# Fitting a nanobody to a DUF4258 domain, one edit at a time

How does a binder hold a surface that is greasy in the middle and charged around the edges? Oily side chains are needed to cover the oily ground, yet each one must fit the space available, and the charged neighbors still need water or a suitable partner. That is the chemical problem here. The target is a DUF4258 domain-containing protein from Candidatus Kaiserbacteria, and the binder is a nanobody, a single antibody domain that reaches out with three loops: CDR1, CDR2 and CDR3.

Target sequence: MKIEFTNHAQRRMRERNLSRRQLERFVSKPDSVEVSSKNSLRFLLKKRYRHRTSGKDHLLMAICERHGDVLVVVTIVDTSQIRKYS

Starting nanobody sequence: QVQLVETGGGLVQAGGSLRLSCVASGGNFILLTMGWFRQAPGKERDFVAGINMVNGDTYYQDSVKGRFTISRDNAKNTVYLQMNSLKPEDTAVYYCKARIIDFSSSRGLADVWGRGTLVTVSS

Computed backbone of the complex, before any changes:
């Protein structure tokens, strides 16, 4: 499975100081997955992690699509508001 | 329903080699990680080797480093374990494990185990 990032996802990663390698590790070891009931090719990955610069727990979310042998990361959300999105 | 099937087990003399295969099939899924565990009689199931099916990173228990090699073929949903310089202590039932995204299940994220394949290493 190849992993690709949209231009939008890459911009969000830069804004959050998240590397491609970090996202690859995240995608392979999520805490939870939510598969869209409307589009079985679309899914949401969630993982809690410790944000180094703030010292707080964060929730990293990735909206993904499966396109054959390619997993496309469409966008990410990185937030300290864990309860709101859990 | 996703299933894992191991093949390649058998009887081999110490110092010999075997190659195990594990194929994932059935349903609509994405493989995240795959790996091998082993269970000798009277012992717990122990990790042997693992591979990240997304980026290819590999992991090995210290006792098998340099002797065992894990590899993948994503096109075939298959993981391999090349076992060289086998010792009687490697005798065990070898189990394949996969962590998957299962698009046909409401659970979404699942761990799947194979039924195992017996490896016997004679002195």
């Amino acid at each position: 499975m190849k992993i690709e990032f949209t231009n939008h996802a890459q911009r969000r990663m830069r804004e959050r100081n998240l590397s491609r390698r970090q996202l690859e590790r995240f995608v392979s070891k999520p805490d939870s997955v939510e598969v869209s009931s409307k589009n079985s090719l679309r899914f949401l990955l969630k993982k809690r992690y410790r944000h180094r610069t703030s010292g707080k727990d964060h929730l990293l979310m990735a909206i993904c699509e499966r396109h054959g042998d390619v997993l496309v990361v469409v966008t990410i959300v990185d937030t300290s508001q864990i309860r709101k999105y859990s | 329903q996703v299933q894992l099937v191991e093949t390649g087990g058998g009887l081999v003399q110490a110092g010999g080699s075997l190659r195990l295969s594990c194929v994932a099939s059935g349903g609509n899924f994405i493989l995240l990680t795959m790996g091998w565990f082993r269970q000798a009689p009277g012992k717990e199931r122990d990790f042997v080797a693992g591979i990240n099916m997304v980026n290819g990173d590999t992991y090995y228990q210290d006792s098998v480093k340099g002797r065992f090699t894990i590899s993948r073929d994503n096109a075939k949903n298959t993981v391999y374990l090349q076992m060289n310089s086998l010792k009687p202590e490697d005798t065990a039932v070898y189990y394949c494990k996969a962590r998957i995204i299962d698009f046909s299940s409401s659970r979404g994220l699942a761990d799947v185990w194979g039924r195992g394949t017996l490896v016997t290493v004679s002195s």

Residues are numbered sequentially along each chain, not by an antibody scheme. On the target, the strands offer V33, V35, F43 and L71 as greasy ground, with the positive R66 among them. A neighboring helix adds R21, E24, V27 and S28, and leads into a loop with K29 and P30.

Both the structures and the verdicts are computed, not measured: each call on binding reflects how a structure prediction model rated the modelled interface. Whether any of these designs truly binds is unknown. Each mutant is compared with the reference, meaning the best design so far.

## 1. F103→L

Problem: Position 103 lies in the middle of the binder's CDR3. The edit swaps a flat aromatic ring for a smaller, branched, greasy side chain. Does F103→L strengthen how the binder holds onto the target?

Solution: Yes, it is predicted to strengthen binding by a large margin. With F103, the model finds no placement of the binder that it can trust, so there are no old contacts to read. With L103, the binder settles, and the new leucine rests against the target's F43. A plausible reading is that leucine keeps the greasy character while asking for less room than the ring. F103→L is carried forward, and this mutant becomes the reference.

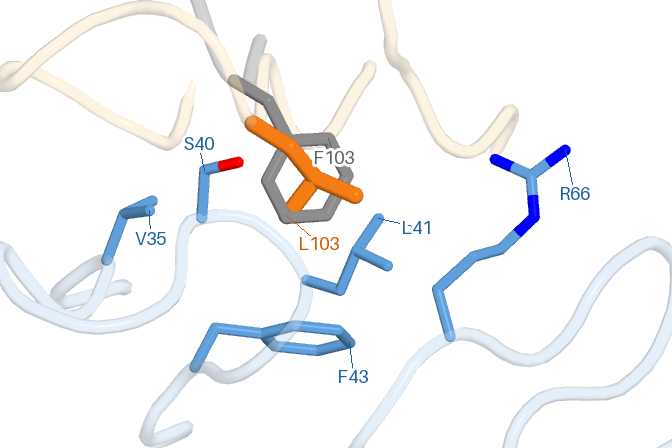
Close-up of F103→L with the target's V35, S40, L41, F43 and R66 in blue, the old side chain in gray and the new one in orange. Here and below, any dashes link polar atoms that lie close in one sampled model; some don't hold up in repeat predictions, and the text doesn't count them.

## 2. L103→N

Problem: The same CDR3 position now trades its greasy leucine for asparagine, similar in size but polar. Can the L103→N mutant out-bind the reference?

Solution: No, it is predicted to fall far short. In the reference, the binder's L103 lies against the target's F43. With N103 the predicted placement is lost, so no replacement contact can be described. Since the two side chains are close in size, polarity is the likely culprit: an amide gains little beside an aromatic ring and gives up its water to get there. The reference stays as it was.

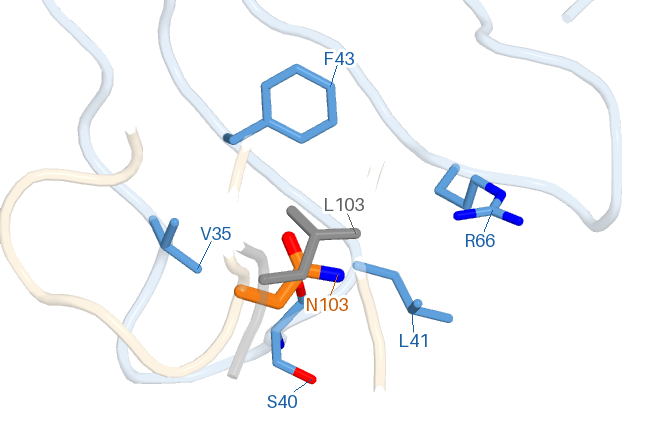
Close-up of L103→N, the mutant laid onto the earlier design's pose, with the target's V35, S40, L41, F43 and R66 drawn.

## 3. I101→W

Problem: Two residues earlier in the binder's CDR3 sits I101. The edit replaces it with tryptophan, the largest side chain of all, still mostly greasy. Is I101→W deleterious to binding of the target?

Solution: Yes, it is predicted to be strongly deleterious. I101 nestles between the target's V33 and F43 in the reference, and the mutant has no trustworthy placement at all. Tryptophan is hardly short of greasy surface, so size is the better suspect: the space that holds isoleucine may not admit a double ring. The reference is unchanged.

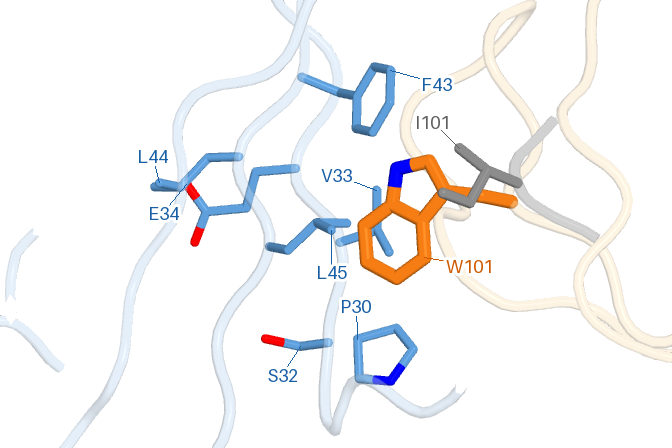
Close-up of I101→W, the mutant laid onto the earlier design's pose, with the target's P30, S32, V33, E34, F43, L44 and L45 drawn.

## 4. I30→R

Problem: I30 belongs to the binder's CDR1. The edit exchanges a compact greasy side chain for a long, positively charged one. If I30→R were made, would you call the result a stronger or weaker binder?

Solution: Weaker, and by a large predicted margin. The reference's I30 touches the target's M1, F43 and R66, two greasy residues and one positive one. With R30, the model no longer commits to a position for the binder. An added positive charge close to the target's own R66, in a mostly greasy spot, probably explains the loss. The edit is dropped.

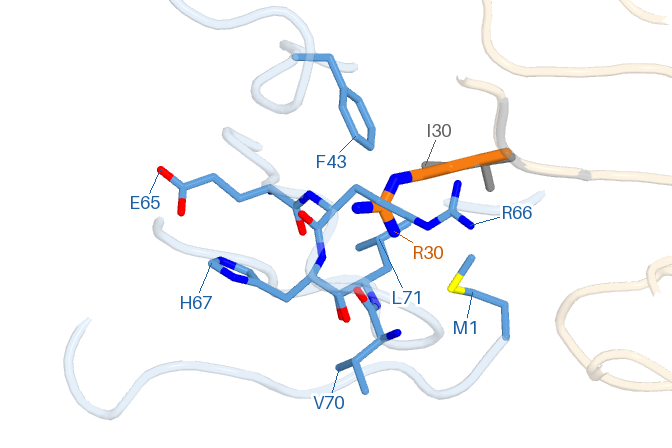
Close-up of I30→R, the mutant laid onto the earlier design's pose, with the target's M1, F43, E65, R66, H67, V70 and L71 drawn.

## 5. N52→S with G108→Y

Problem: Two edits arrive together. N52→S shortens a polar side chain in the binder's CDR2, while G108→Y puts a large aromatic ring where CDR3 had no side chain. Does the pair strengthen how the binder holds onto the target?

Solution: No, binding is predicted to get much weaker. In the reference, N52 hydrogen-bonds to the target's S28, and G108 only grazes the target's V33 and V35. The double mutant has no dependable placement. Either a lost hydrogen bond or a crowded glycine site could be responsible, and nothing here separates them. The reference keeps N52 and G108.

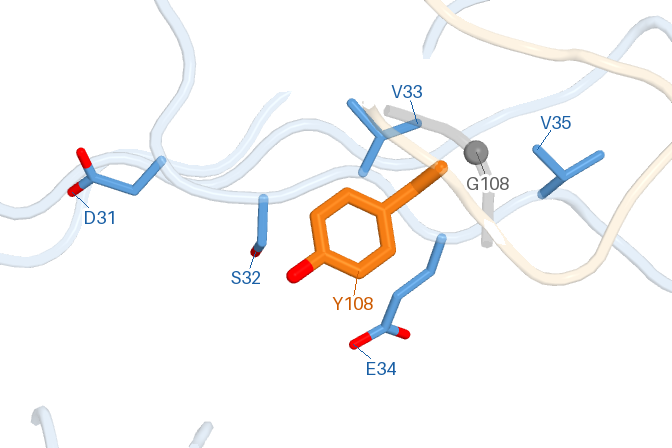
Close-up of G108→Y, the mutant laid onto the earlier design's pose, with the target's D31, S32, V33, E34 and V35 drawn.

## 6. M53→L with R107→P

Problem: Another pair. M53→L, in the binder's CDR2, exchanges one greasy side chain for another. R107→P, in CDR3, removes a positive charge and installs a residue that stiffens the backbone. Can this double mutant out-bind the reference?

Solution: No, it is predicted to fall far short. Neither original residue does much at the interface: M53 skims the target's M1, and R107 skims the target's V33. Yet the mutant's placement dissolves. Such slight contacts don't account for so large a drop. Proline's rigidity may reshape the loop, but the pairing leaves that unproven. Neither edit is kept.

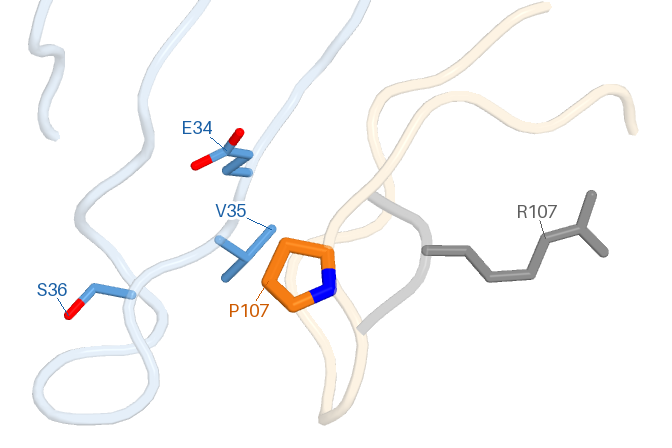
Close-up of R107→P, the mutant laid onto the earlier design's pose, with the target's E34, V35 and S36 drawn.

## 7. N28→D with I30→F

Problem: Both edits fall in the binder's CDR1. N28→D turns a neutral polar side chain into a negative one, and I30→F replaces a branched greasy side chain with an aromatic ring. Is the pair deleterious to binding of the target?

Solution: No, it is predicted to be neutral. D28 forms a salt bridge with the target's R66, where N28 had only been near the target's S40, L41 and R66. F30 keeps I30's contacts with the target's M1, F43 and R66 and spreads onto D69, V70 and L71. Against that, the hydrogen bond from F29's backbone to the target's R66 disappears. Gains and losses may simply cancel. The reference stays.

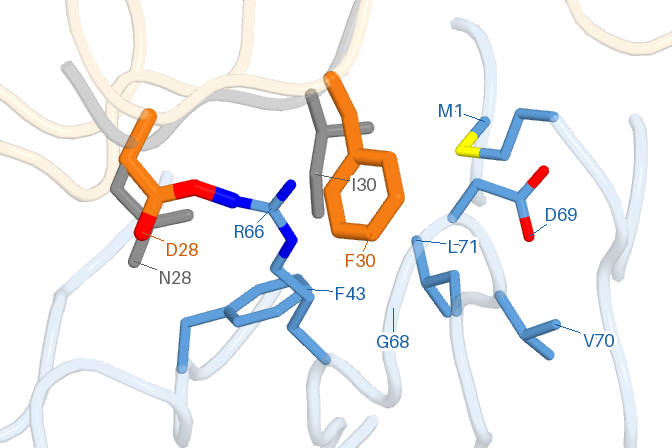
Close-up of I30→F and N28→D with the target's M1, F43, R66, G68, D69, V70 and L71 drawn.

## 8. L103→N with S105→F

Problem: The L103→N edit returns, now with a companion: S105→F, which gives the binder's CDR3 a large greasy ring in place of a small polar side chain. If both were made, would you call the result a stronger or weaker binder?

Solution: Weaker, with a large predicted drop. L103 gives up its contact with the target's F43, S105 had only a faint brush with the target's V35, and the mutant settles nowhere reliable. L103→N alone already had this effect, so the added ring evidently does not rescue it. Whether F105 does harm of its own cannot be told. The reference is retained.

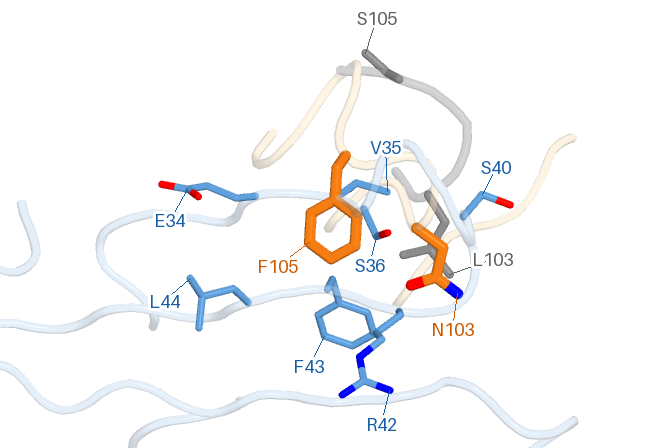
Close-up of L103→N and S105→F, the mutant laid onto the earlier design's pose, with the target's E34, V35, S36, S40, R42, F43 and L44 drawn.

## 9. L103→V

Problem: This edit to the binder's CDR3 is gentle on paper. Valine is as greasy in kind as leucine, but one carbon smaller. Does L103→V strengthen how the binder holds onto the target?

Solution: No, binding is predicted to get much weaker. The leucine's contact with the target's F43 is gone, and the model offers no firm placement for the mutant. Polarity cannot be blamed this time, so the shorter reach of valine is the likely reason. The reference keeps L103.

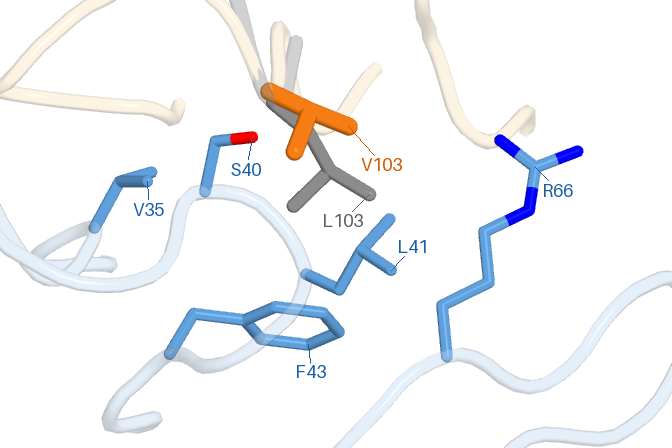
Close-up of L103→V with the target's V35, S40, L41, F43 and R66 drawn.

## 10. V54→I with S106→R

Problem: V54→I adds one carbon to a greasy side chain in the binder's CDR2. S106→R, in CDR3, replaces a small polar residue with a long positive one. Can the double mutant out-bind the reference?

Solution: Yes, it can, by a large predicted margin. I54 touches the same target residues as V54 did, I3 and S28. Position 106, previously without a steady partner, now pairs backbone to backbone with the target's V35, and the binder's N55 comes to rest against the target's E24. The slightly larger I54 may fill its greasy spot better, but the two edits share the credit. Both are carried forward into the new reference.

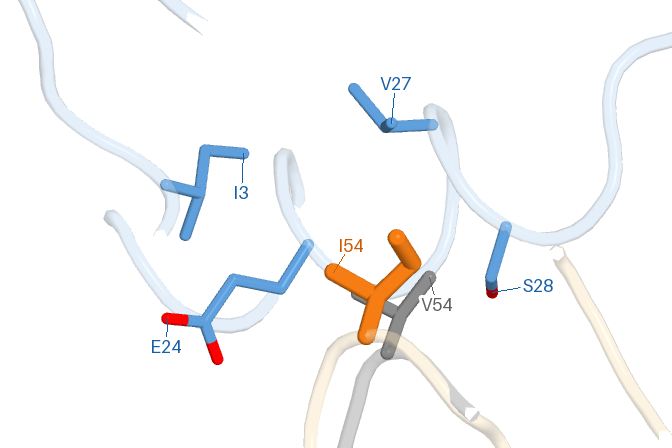
Close-up of V54→I with the target's I3, E24, V27 and S28 drawn.

## 11. I54→F

Problem: If one more carbon can be added at CDR2 position 54 of the binder, what about a whole ring? Is I54→F deleterious to binding of the target?

Solution: Yes, it is predicted to be deleterious, a plain step down. I54 sits against the target's I3 and S28. F54 keeps I3, leaves S28, and reaches the target's V27 and L71 instead, while the binder's N55 loses its contact with the target's E24. More greasy contact therefore doesn't mean a better score; the ring is probably too bulky to leave its neighbors undisturbed. I54 remains in the reference.

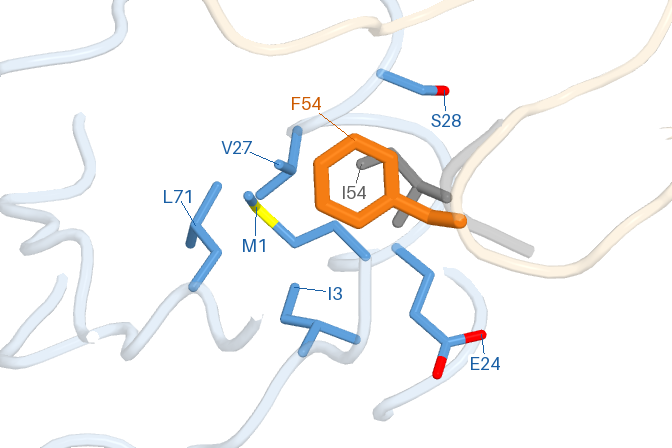
Close-up of I54→F with the target's M1, I3, E24, V27, S28 and L71 drawn.

## 12. L32→N

Problem: L32 is a greasy residue in the binder's CDR1. Asparagine is about as large but polar, able to form hydrogen bonds that leucine cannot. If L32→N were made, would you call the result a stronger or weaker binder?

Solution: Weaker, by a large predicted margin. L32 leans on the target's S28 and P30. N32 drops that packing for a hydrogen bond to the backbone of S28. Nearby, the binder's N52 switches from S28's side chain to its backbone, I30 leaves the target's L71, and N55 leaves E24. One new hydrogen bond apparently does not repay the lost greasy cover. The reference stands.

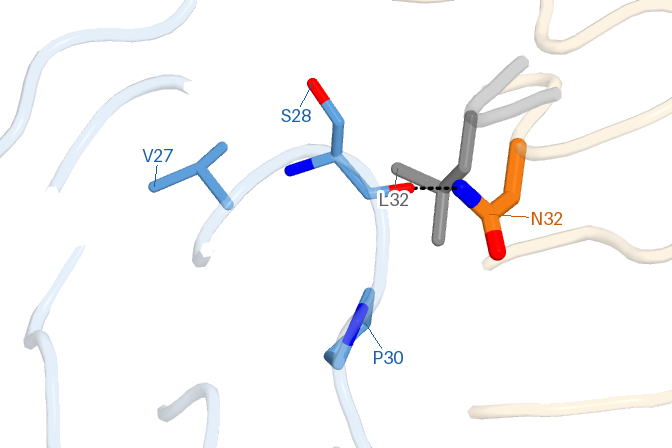
Close-up of L32→N with the target's V27, S28 and P30 drawn.

## 13. L103→F with R106→P

Problem: Two CDR3 edits on the binder. L103→F brings back the ring of the starting design, and R106→P swaps a flexible charged residue for a rigid one. Does the pair strengthen how the binder holds onto the target?

Solution: No, binding is predicted to get much weaker. F103 actually touches more of the target, V35 and S40 as well as F43. P106, however, loses the backbone pairing with the target's V35 and merely skirts V33 and V35, and the binder's I30 lets go of L71. Proline is poorly suited to backbone hydrogen bonding, which may matter here, though F103 could share the blame. Neither edit is adopted.

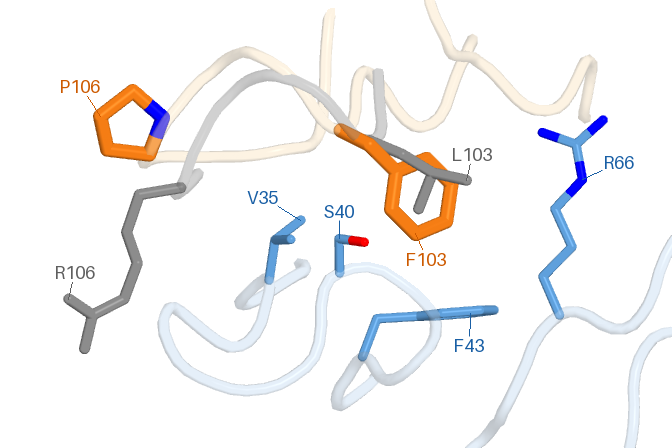
Close-up of L103→F and R106→P with the target's V35, S40, F43 and R66 drawn.

## 14. L32→R

Problem: CDR1 position 32 of the binder is tested again, this time with arginine: long enough to keep some greasy contact, but positively charged. Can the L32→R mutant out-bind the reference?

Solution: No, it is predicted to fall far short. Locally the picture looks improved, since R32 still lies along the target's S28 and P30 and adds a hydrogen bond to S28's backbone. The losses are elsewhere: I30 leaves the target's R66, I101 leaves F43, and R106 no longer pairs with V35. As with asparagine, a polar group in leucine's place seems unwelcome, though the contacts don't show how it disturbs distant residues. The reference keeps L32.

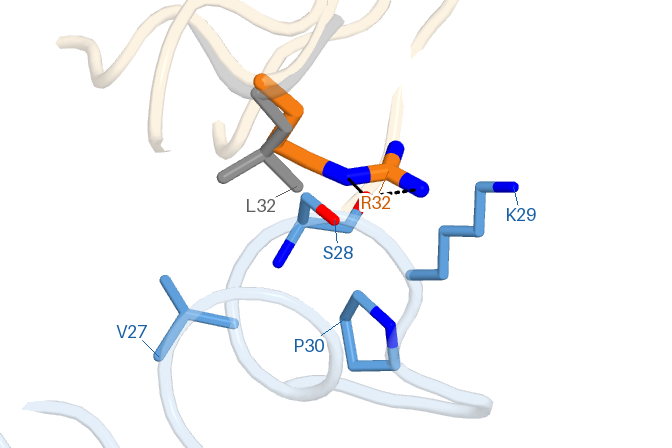
Close-up of L32→R with the target's V27, S28, K29 and P30 drawn.

## 15. F29→D with D111→N

Problem: F29→D turns a large greasy residue in the binder's CDR1 into a small negative one. D111→N removes a negative charge near the end of CDR3. Is the pair deleterious to binding of the target?

Solution: No, it is predicted to be advantageous, a plain improvement. F29's backbone hydrogen bond to the target's R66 is lost, but N28's backbone takes over that role, with D29 close by. T33 now meets the target's K29 and I54 adds V27, while I30 gives up L71. Position 111 has no steady contact before or after. A negative charge near the positive R66 may help, but the edits were not separated. Both are carried forward, and the reference moves on.

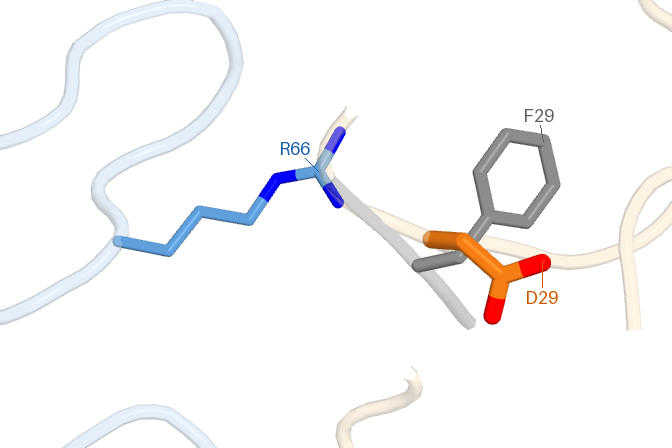
Close-up of F29→D with the target's R66 drawn.

## 16. L103→S

Problem: Serine at CDR3 position 103 of the binder is both smaller than leucine and polar. If L103→S were made, would you call the result a stronger or weaker binder?

Solution: Weaker, by a plain predicted margin. In this reference, L103 reaches the target's V35, F43 and R66. S103 keeps F43, picks up S40, and abandons the other two. A short polar side chain likely covers too little of the greasy ground. L103 stays.

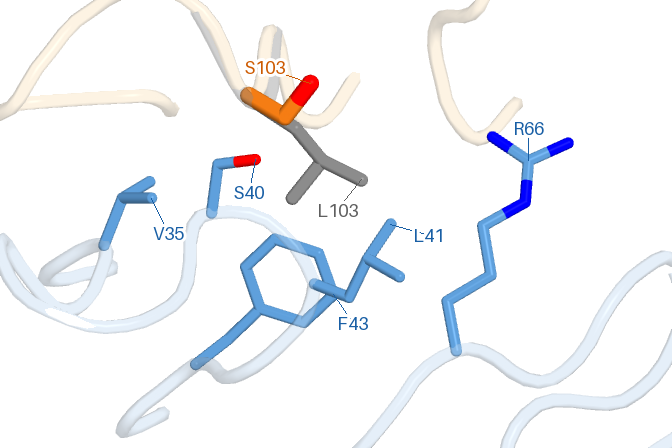
Close-up of L103→S with the target's V35, S40, L41, F43 and R66 drawn.

## 17. D102→N

Problem: D102 in the binder's CDR3 loses its negative charge while keeping nearly the same size. Does D102→N strengthen how the binder holds onto the target?

Solution: No, binding is predicted to stay roughly where it was. Both D102 and N102 make only marginal contact with the target's V35. With so little at stake, the charge seems not to matter much here. The reference is unchanged.

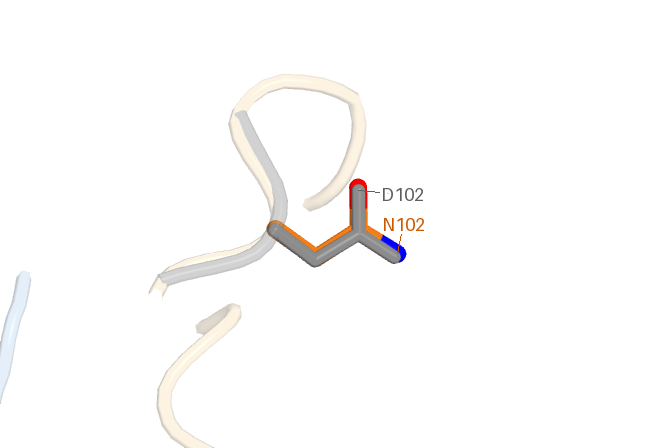
Close-up of D102→N, where no target residue is close enough to be drawn.

## 18. R106→Y

Problem: R106→Y replaces a positive side chain in the binder's CDR3 with an aromatic one that can also hydrogen-bond. Can the mutant out-bind the reference?

Solution: No, it is predicted to tie. The backbone pairing with the target's V35 survives, and Y106 adds both packing and a hydrogen bond with the target's E34. Those extras bring no predicted gain, and the contacts don't say why. One reading is that the shared backbone pairing matters more than the side chain. R106 remains in the reference.

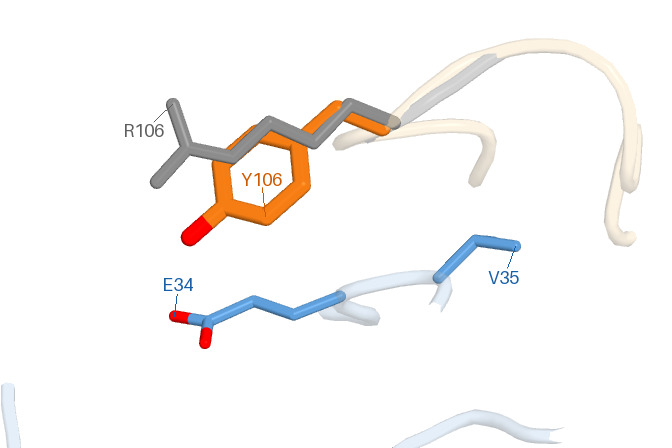
Close-up of R106→Y with the target's E34 and V35 drawn.

## 19. S104→N with S105→L

Problem: Two neighboring serines in the binder's CDR3 change together: S104→N to a larger polar residue, S105→L to a greasy one. Is the pair deleterious to binding of the target?

Solution: No, it is predicted to be neutral. Position 104 has no steady partner on the target in either version, and position 105 stays at the margin of the target's V35. Side chains with so little contact probably have little to change. The reference keeps both serines.

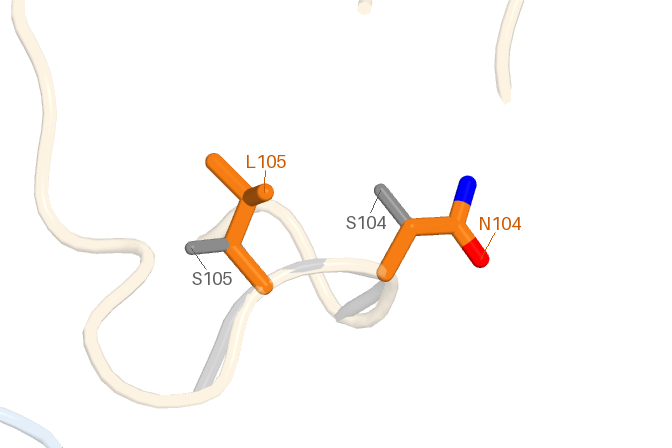
Close-up of S105→L and S104→N, where no target residue is close enough to be drawn.

## The final reference

The best design of the series is the mutant from section 15. It differs from the start by F29→D, V54→I, F103→L, S106→R and D111→N, and is predicted to be far stronger.

Final nanobody sequence: QVQLVETGGGLVQAGGSLRLSCVASGGNDILLTMGWFRQAPGKERDFVAGINMINGDTYYQDSVKGRFTISRDNAKNTVYLQMNSLKPEDTAVYYCKARIIDLSSRRGLANVWGRGTLVTVSS

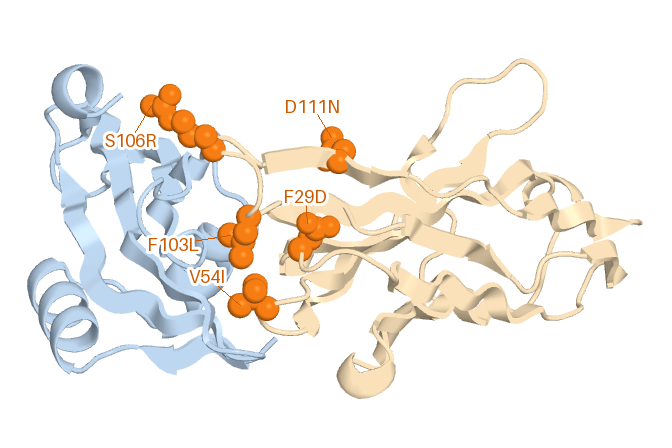
The whole final complex, with the target in pale blue, the binder in pale orange, and side chains that differ from the start as orange spheres.

## What this target wants from a binder

The predictions favor a greasy core of well-fitted side chains. On the binder, position 103 is the clearest case: leucine, set against the target's V35, F43 and R66, outscores phenylalanine, valine, asparagine and serine, so both size and polarity appear to count. Position 101 favors isoleucine against the target's V33 and F43, and tryptophan is predicted to be much worse. Position 32 favors leucine over the target's S28 and P30; asparagine and arginine both fail there despite new hydrogen bonds. Position 30 favors a greasy residue near the target's M1, F43 and R66. Arginine does badly, while phenylalanine is tolerated, at least alongside D28.

Position 54 favors isoleucine near the target's I3 and V27. Phenylalanine is worse, and the gain over valine is shared with S106→R. At position 106, the backbone pairing with the target's V35 looks worth protecting: arginine and tyrosine both keep it and tie, whereas proline loses it in a mutant that also carried F103.

Around the target's R66, negative or polar CDR1 residues look compatible, but D29 was tested only with N111, and D28 only with F30. In the final model, the binder's N52 hydrogen-bonds to the target's S28, N55 to E24, and D57 forms a salt bridge with R21, while L109 covers P30, S32 and V33. These are sensible contacts to preserve, though N55, D57 and L109 were never varied and N52 only in a pair.

What to avoid, then, is polarity or charge in the greasy core, oversized rings at positions 54, 101 and 103, and the assumption that more contacts mean a better binder. Positions 102, 104 and 105 look more forgiving, so they are poor places to expect large gains.